# Mutating a nanobody against the urease accessory protein UreD

A tryptophan on a strand of UreD, a urease accessory protein from Hyphomicrobiales, is the landmark of the site contacted by this 117-residue nanobody. Nothing here is assayed: all structures and effects on binding are model predictions.

Target sequence: MRFPSPEAEGLSAVFVNTAGGVAGGDRFDIDIAAGEGSRLAVTTAAAEKIYRAEGPAARLNIALKVEAHAHLAWLPQETILFDRARVSRRVDINLAESASLLLCEIVVFGRAAMGERMRHGEFVDRWRLRRGGRLVFAENIRLDGDIGEKLASPAVAKGGVAIGTALIVPGDETLVERIREVANSLGGEVGISAWNGFAMARFCAQDAARLRADMMAVLGRASGSALPRLWLN

Starting nanobody: QVQLQESGGGLVEAGGSLRLSCLGSGLTFSFDEAGWFRQAPGKEREFVASIDREGDDTNYADSVKGRFTISRDNAKNTVYLQMSSLKPEDTAVYYCAGRKLFRSFVWGQGTQVTVSS

Predicted complex (target, then binder):
């Protein structure tokens, strides 16, 4: 999805996956570009379901490009990994030096409403963030085998484990301090740090609703823009 | 409570070497990723190097590739940064950091490295 560079106005968009979920072997590509000087907010209509796979992993590719003096808020709903789901995801973010970004994600391991934990499967996750052509963040994660053991030191309680990430560009220690003021009142575990001109918050909670509430608090404190309506409900 | 303590900083002439050490302590200490960052006066904190739990996957900022080497000794809960061919531009407070998967970094207090010309 590409957007023109609208004068002074912001745009909001909602992605809808009409297939209802992502099966093994599927390829799902999201391309979002915010043109110079534009302001764009994008979310998804509902949580994304990653079904159990007996064969090849599903492939999810997310490419974000934010041009000079533009702003992008990429605020998808939760991604729910079914037990035995296999998914390989890439997140490539390219920002001009003067661009700004507000990004969030929530990943839930297992269908909590059904009492399911994700015990087996594959989650491969690769992140690259560039600012002004310079690589400022890279992360490669691979979870397979005994996924439950790898995600939590204590035994998993009822429901699945939820994790979240917020990326905020620009970000510095002033932003970190401001967010930590709200973090002391949050119900789950939240940590935030800044380096290379961006801030990253990490969330861990026993259920998606707790994590979502914590995420909204952090995004609200960090944001100069209103959150999309679907997040507020 | 996990704490990280850096040591080995100091004053060194350009072209010289230093070895930084980072000792971890606390109730439970095991990091999936550990790294070094630095912050020069008036600049943002920047990434320097990282290493995974096994020591197999290392990453370096372009500005230090070929001059700095990160390593770890899990039995001692220690991460090292061997710095060689030091330049005045390497002058900064160096921070050790570590994290478990999907968690935020835990940061040390920092150690000053000053490279004189």
């Amino acid at each position: 999805m590409r957007f023109p560079s609208p004068e002074a106005e912001g745009l909001s968009a909602v992605f809808v996956n009409t297939a209802g979920g992502v099966a093994g072997g599927d390829r799902f590509d999201i391309d979002i570009a915010a043109g110079e000087g534009s302001r764009l907010a994008v979310t998804t209509a509902a949580a994304e379901k990653i079904y159990r796979a007996e064969g090849p992993a599903a492939r999810l590719n997310i490419a974000l490009k934010v041009e000079a003096h533009a702003h992008l808020a990429w605020l998808p709903q939760e991604t729910i990994l079914f037990d035995r789901a296999r998914v390989s995801r890439r997140v490539d973010i390219n920002l001009a030096e003067s661009a700004s970004l507000l990004l969030c994600e929530i990943v839930v391991f297992g269908r909590a409403a059904m009492g399911e934990r994700m015990r087996h499967g594959e989650f491969v996750d690769r992140w690259r963030l560039r600012r002004g052509g310079r690589l400022v963040f890279a992360e490669n994660i691979r979870l397979d085998g005994d996924i439950g053991e790898k995600l939590a030191s204590p035994a998993v309680a009822k429901g699945g484990v939820a994790i979240g990430t917020a990326l905020i560009v620009p970000g510095d220690e002033t932003l970190v301090e401001r967010i930590r003021e709200v973090a002391n009142s949050l119900g789950g575990e939240v940590g935030i740090s800044a380096w290379n001109g961006f801030a990253m918050a990490r969330f861990c909670a026993q259920d998606a609703a707790r994590l979502r509430a914590d995420m909204m608090a952090v995004l609200g404190r960090a944001s100069g823009s209103a959150l999309p309506r679907l997040w507020l409900n | 409570q996990v704490q990280l303590q850096e040591s080995g900083g100091g004053l060194v002439e350009a072209g010289g070497s230093l070895r930084l050490s980072c000792l971890g302590s606390g109730l439970t200490f095991s990091f999936d990723e550990a790294g070094w960052f630095r912050q020069a006066p008036g600049k943002e904190r920047e990434f320097v190097a990282s290493i995974d739990r096994e020591g197999d996957d290392t990453n370096y900022a372009d500005s230090v590739k070929g001059r700095f080497t990160i390593s770890r000794d899990n039995a001692k809960n220690t991460v090292y940064l061997q710095m060689s061919s030091l330049k005045p531009e390497d002058t900064a407070v160096y921070y050790c950091a570590g994290r478990k998967l999907f968690r935020s970094f835990v940061w040390g207090q920092g150690t000053q490295v000053t490279v004189s010309s």

Numbering is sequential along each chain, without an antibody scheme. That tryptophan, target W195, initially lies against binder F37 and F105. Mutations are all in the binder, and each mutant is built from and compared with the working design, the best so far.

## R99Y and R103Y

These CDR3 arginines form salt bridges with target E139 and E189, respectively. Swapping in two tyrosines is predicted to leave a much weaker binder. No reliable pose emerges, plausibly because both charge pairs are lost.

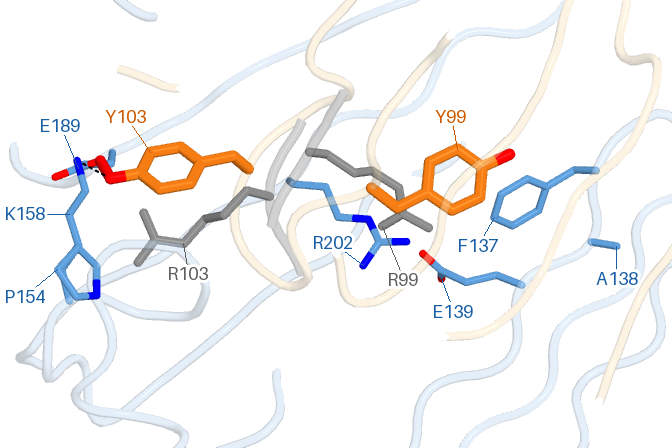
R99Y and R103Y near target E139, E189 and R202, with old side chains gray, new ones orange and target residues blue. Dashes in these pictures mark polar contacts in a single prediction; the text goes by what most predictions agree on, which may be fewer bonds.

## E33W and L101P

E33 in CDR1 has no stable target contact, while L101 in CDR3 rests on target I141. Predicted binding far surpasses that of the working design, and both mutations are carried forward.

The pose shifts. W33 lies against target F137 and E139 and hydrogen-bonds to the A138 backbone, while P101 reaches target I141 and L143. Binder F47 and S50 gain contacts, though S104 loses a hydrogen bond to target S193. Covering more nonpolar surface probably helps, but neither mutation can be credited alone.

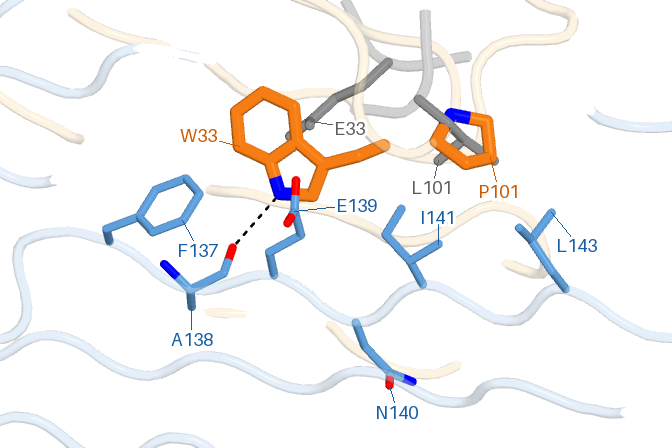
E33W and L101P beside target F137, E139, I141 and L143.

## N59L and F105N

N59 in CDR2 hydrogen-bonds to target R128, and F105 in CDR3 covers target F137, W195 and M200. In this mutant, the modelled interaction is greatly weakened. Its pose is uncertain; losing the hydrogen bond, the aromatic cover or both could be responsible.

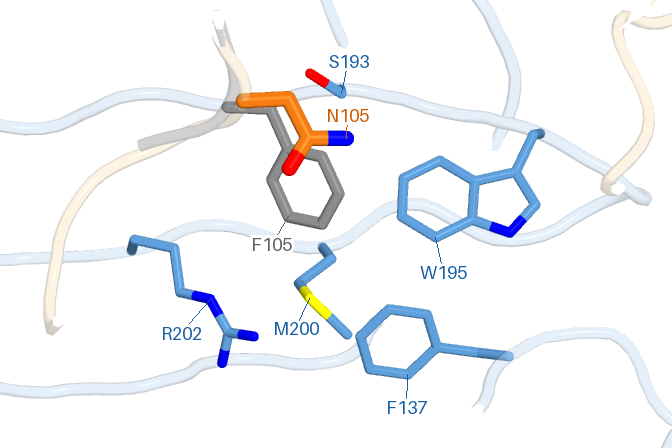
F105N, laid onto the earlier pose, near target F137, W195 and M200.

## F102N, S104D and F105E

In CDR3, F102 sits among target F109, F123, I141, L143 and I163. S104 hydrogen-bonds to the target G191 backbone, and F105 covers the patch around target W195. The prediction classifies this mutant as strongly affinity-reducing. It has no dependable pose, and three polar replacements likely suit these largely hydrophobic surfaces poorly.

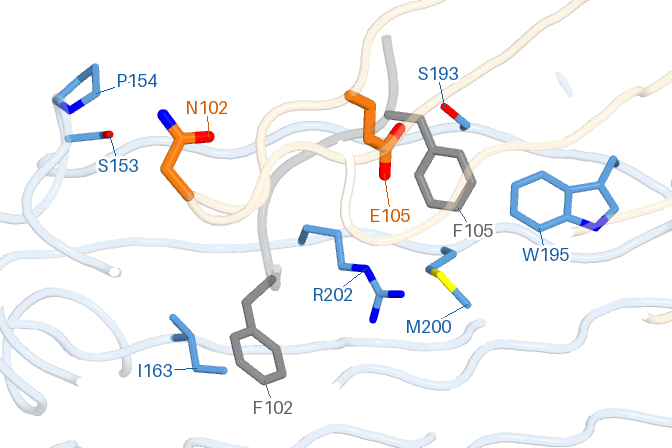
F102N and F105E, laid onto the earlier pose, near target I163, W195 and M200.

## D52A and F105N

D52 in CDR2 only grazes target N140, whereas F105 lies on target F137, W195 and M200. The computed verdict is greatly reduced binding, without a credible pose. Suspicion falls on F105N, now shared by two much weaker predictions, although it is never tested alone.

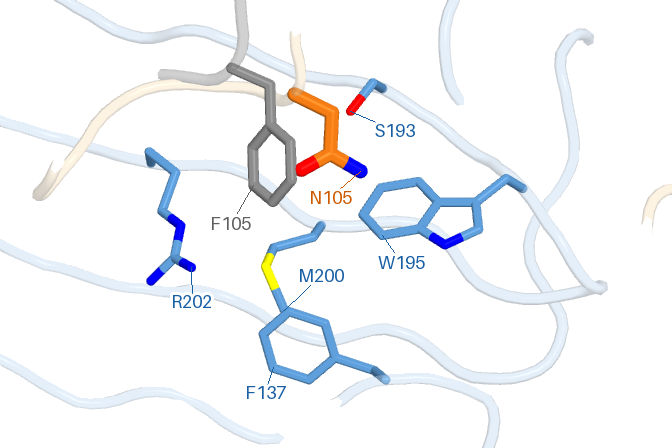
F105N beside target F137, W195 and M200.

## R99E and P101G

R99 pairs with target E139 despite the nearby positive charge of target R202, and P101 touches target I141 and L143. Introducing both mutations is expected to leave a far weaker binder. The model cannot place it confidently. Glutamate may repel target E139, while glycine removes packing and may loosen the loop.

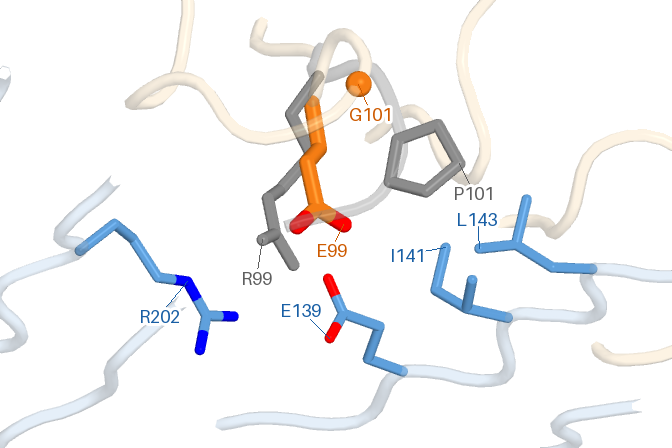
R99E and P101G, laid onto the earlier pose, near target E139, I141, L143 and R202.

## W33F, P101A and S104P

W33 contacts target F137, A138 and E139, P101 meets target I141 and L143, and S104 bonds to the target G191 backbone. This mutant's predicted binding surpasses that of the working design, which it replaces.

F33 gives up the hydrogen bond to target A138 but reaches I141, and A101 touches target L143 and L151. P104 lies against target E189, V190, G191 and R202. Closer packing and a stiffer loop may outweigh the lost hydrogen bonds, though the individual contributions are unresolved.

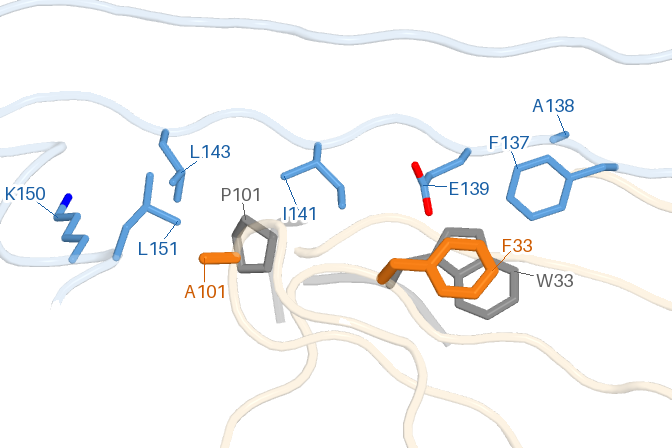
W33F and P101A with target F137, E139, I141, L143 and L151.

## F33I and F102T

F33 spans target F137, E139 and I141, while F102 nestles among target F123, D125, I141, L143, L151 and I163. Here the predicted interaction is sharply weakened. I33 retains only target E139 and T102 only target I163, suggesting that these smaller, branched side chains cannot fill the space the rings occupied.

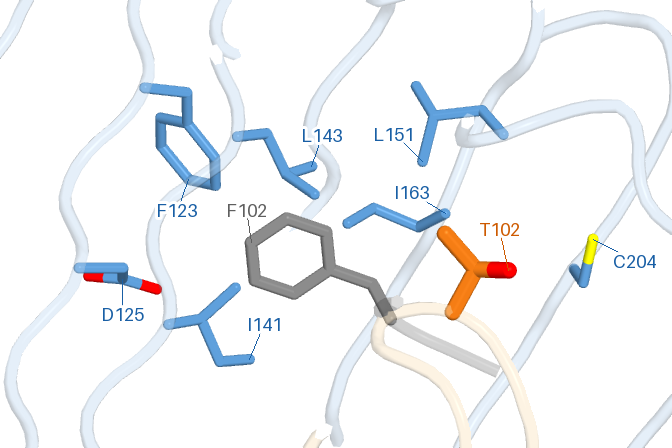
F102T among target F123, I141, L143, L151 and I163.

## D52I, R99N and F105E

D52 touches target N140, R99 pairs with target E139, and F105 contacts target F137, W195, M200 and R202. The model classes this mutant as strongly affinity-reducing.

It adopts a different pose, with I52 on target L135, N99 bonded to the target A138 backbone and E105 bonded to target S193. These contacts apparently cannot replace the salt bridge and aromatic packing.

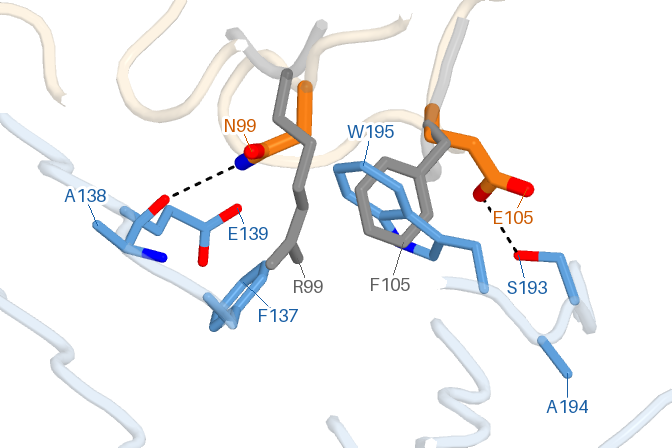
R99N and F105E near target F137, A138, S193 and W195, with the old binder laid onto the new pose.

## D52R and R99Y

D52 rests on target N140, and R99 contacts target E139, I141 and R202. The predicted verdict is reduced binding. R52 hydrogen-bonds to target N140, and Y99 to target E139 and R202. However, the salt bridge disappears, as do contacts from binder F47 to target F137 and binder F102 to target L151. Neutral hydrogen bonds may be an incomplete substitute for the charge pair.

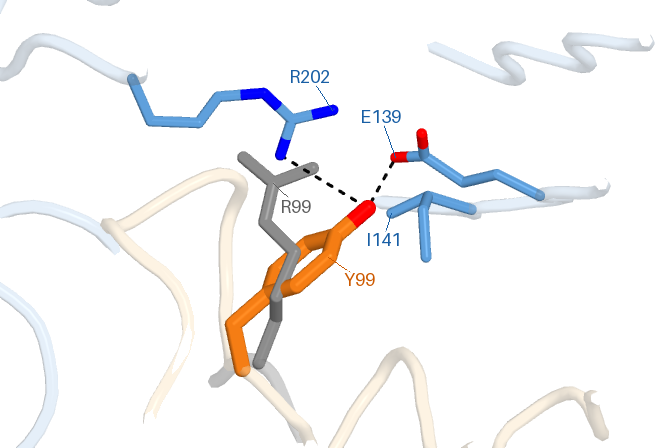
R99Y with target E139, I141 and R202.

## D32N and S50D

D32 in CDR1 skims target N140, I141 and L143, while S50 in CDR2 hydrogen-bonds to the target A138 backbone. Making both substitutions is predicted to give a much weaker binder, with no settled pose. Aspartate may fit poorly where a small hydroxyl met the backbone, but D32N could also contribute.

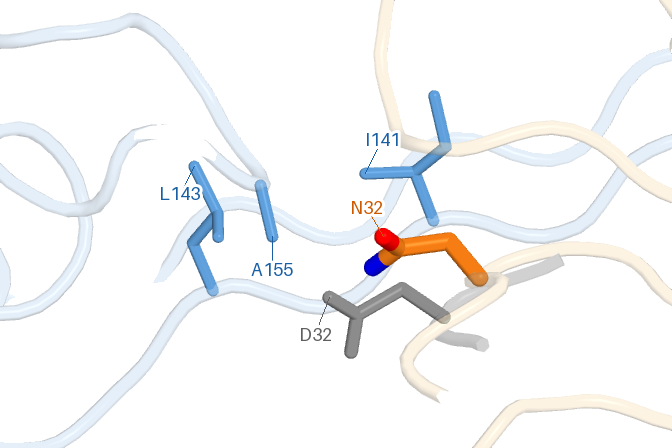
D32N near target I141, L143 and A155.

## F33H and F105R

Both phenylalanines touch target F137; F33 also meets target E139 and I141, and F105 target W195, M200 and R202. Predicted binding resembles that of the working design, which is retained. H33 still touches target E139 and I141, and R105 forms a salt bridge with E139, albeit near target R202. The new charge pair may offset the lost hydrophobic packing.

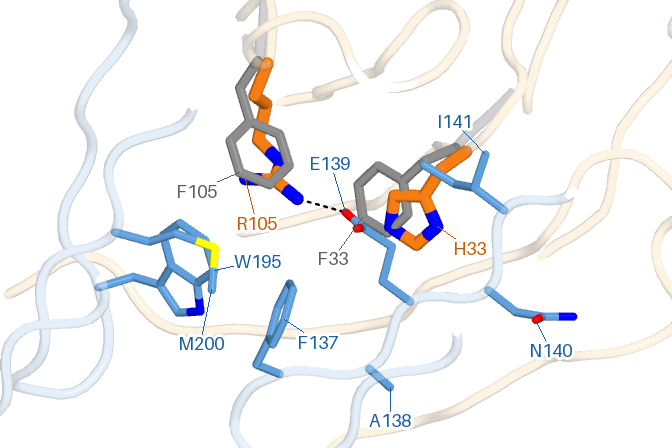
F33H and F105R near target F137, E139, I141 and W195.

## N59D and R99Q

N59 hydrogen-bonds to target R128, and R99 forms its salt bridge with target E139. In this mutant, the computed interaction is greatly weakened.

D59 pairs with target R126 and R128, while Q99 hydrogen-bonds to target E139. The pose shifts, pulling binder F33 off target F137 and I141, and binder F37 off target W195. Those losses, with that of the original charge pair, probably outweigh the new salt bridges.

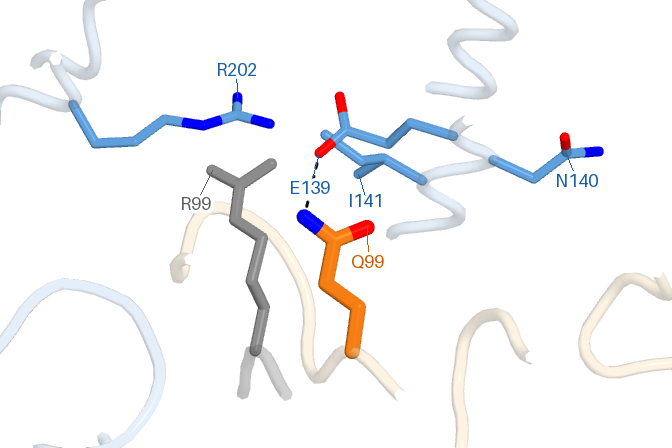
R99Q with target E139, I141 and R202.

## R103K and F105Y

R103 pairs with target E189 and bonds to the target A152 backbone, while F105 covers target F137, W195, M200 and R202. This mutant is classified as affinity-neutral in the prediction and is not carried forward. K103 keeps the salt bridge and bonds to the target L151 backbone. Y105 stays on target M200 and hydrogen-bonds to target E139 and R202. Conserving the charge and the ring likely explains the tolerance.

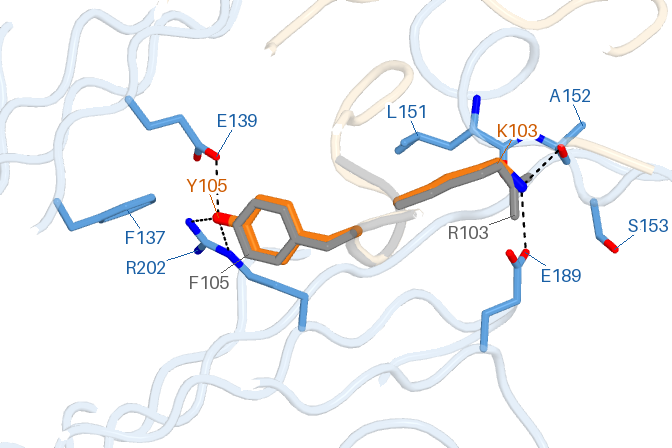
R103K and F105Y with target E139, L151, E189 and R202.

## N59Y, R99M and F105K

N59 bonds to target R128, R99 pairs with target E139, and F105 covers the patch around target W195. The modelled verdict is greatly reduced binding. No reliable pose is found, so contacts cannot show which mutation matters most.

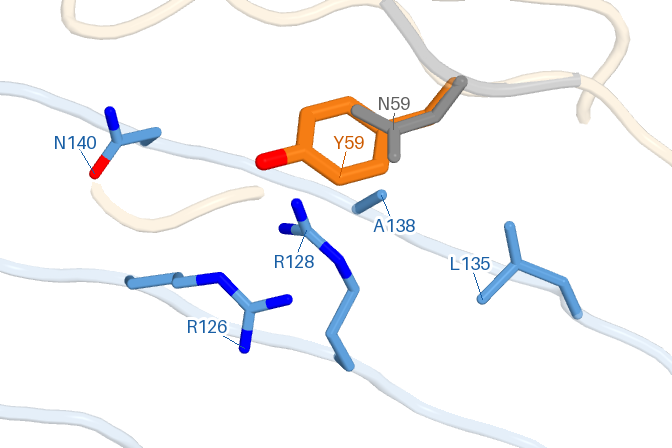
N59Y, laid onto the earlier pose, near target R126, R128 and A138.

## What the predictions favor

The best design carries E33F, L101A and S104P. Its interface is confidently modelled, and its predicted binding is far better than that of the starting nanobody.

Final nanobody: QVQLQESGGGLVEAGGSLRLSCLGSGLTFSFDFAGWFRQAPGKEREFVASIDREGDDTNYADSVKGRFTISRDNAKNTVYLQMSSLKPEDTAVYYCAGRKAFRPFVWGQGTQVTVSS

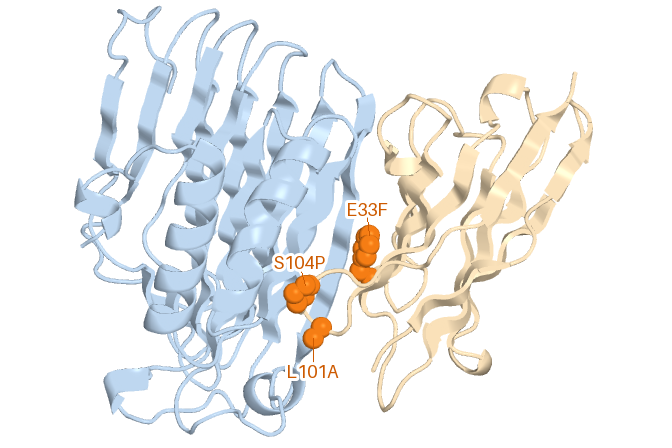
The final complex, with the target pale blue, the binder pale orange and side chains that differ from the start as orange spheres.

The predictions favor rings on the target's hydrophobic strands: binder position 33 over target F137 and I141, binder F102 among target F123, L143 and I163, and an aromatic at binder 105 near target M200. Arginine at 105 is also tolerated alongside H33. Compact residues suit binder 101 and 104, while framework F37, F47 and W107 cover target W195 and F137.

Polar anchors complete the interface: binder R99 against target E139, arginine or lysine at binder 103 against target E189, and binder S50 and N59 bonding to target A138 and R128. Although every mutant combines changes, the predictions argue against replacing R99, placing small polar residues at 102, or putting asparagine or glutamate at 105.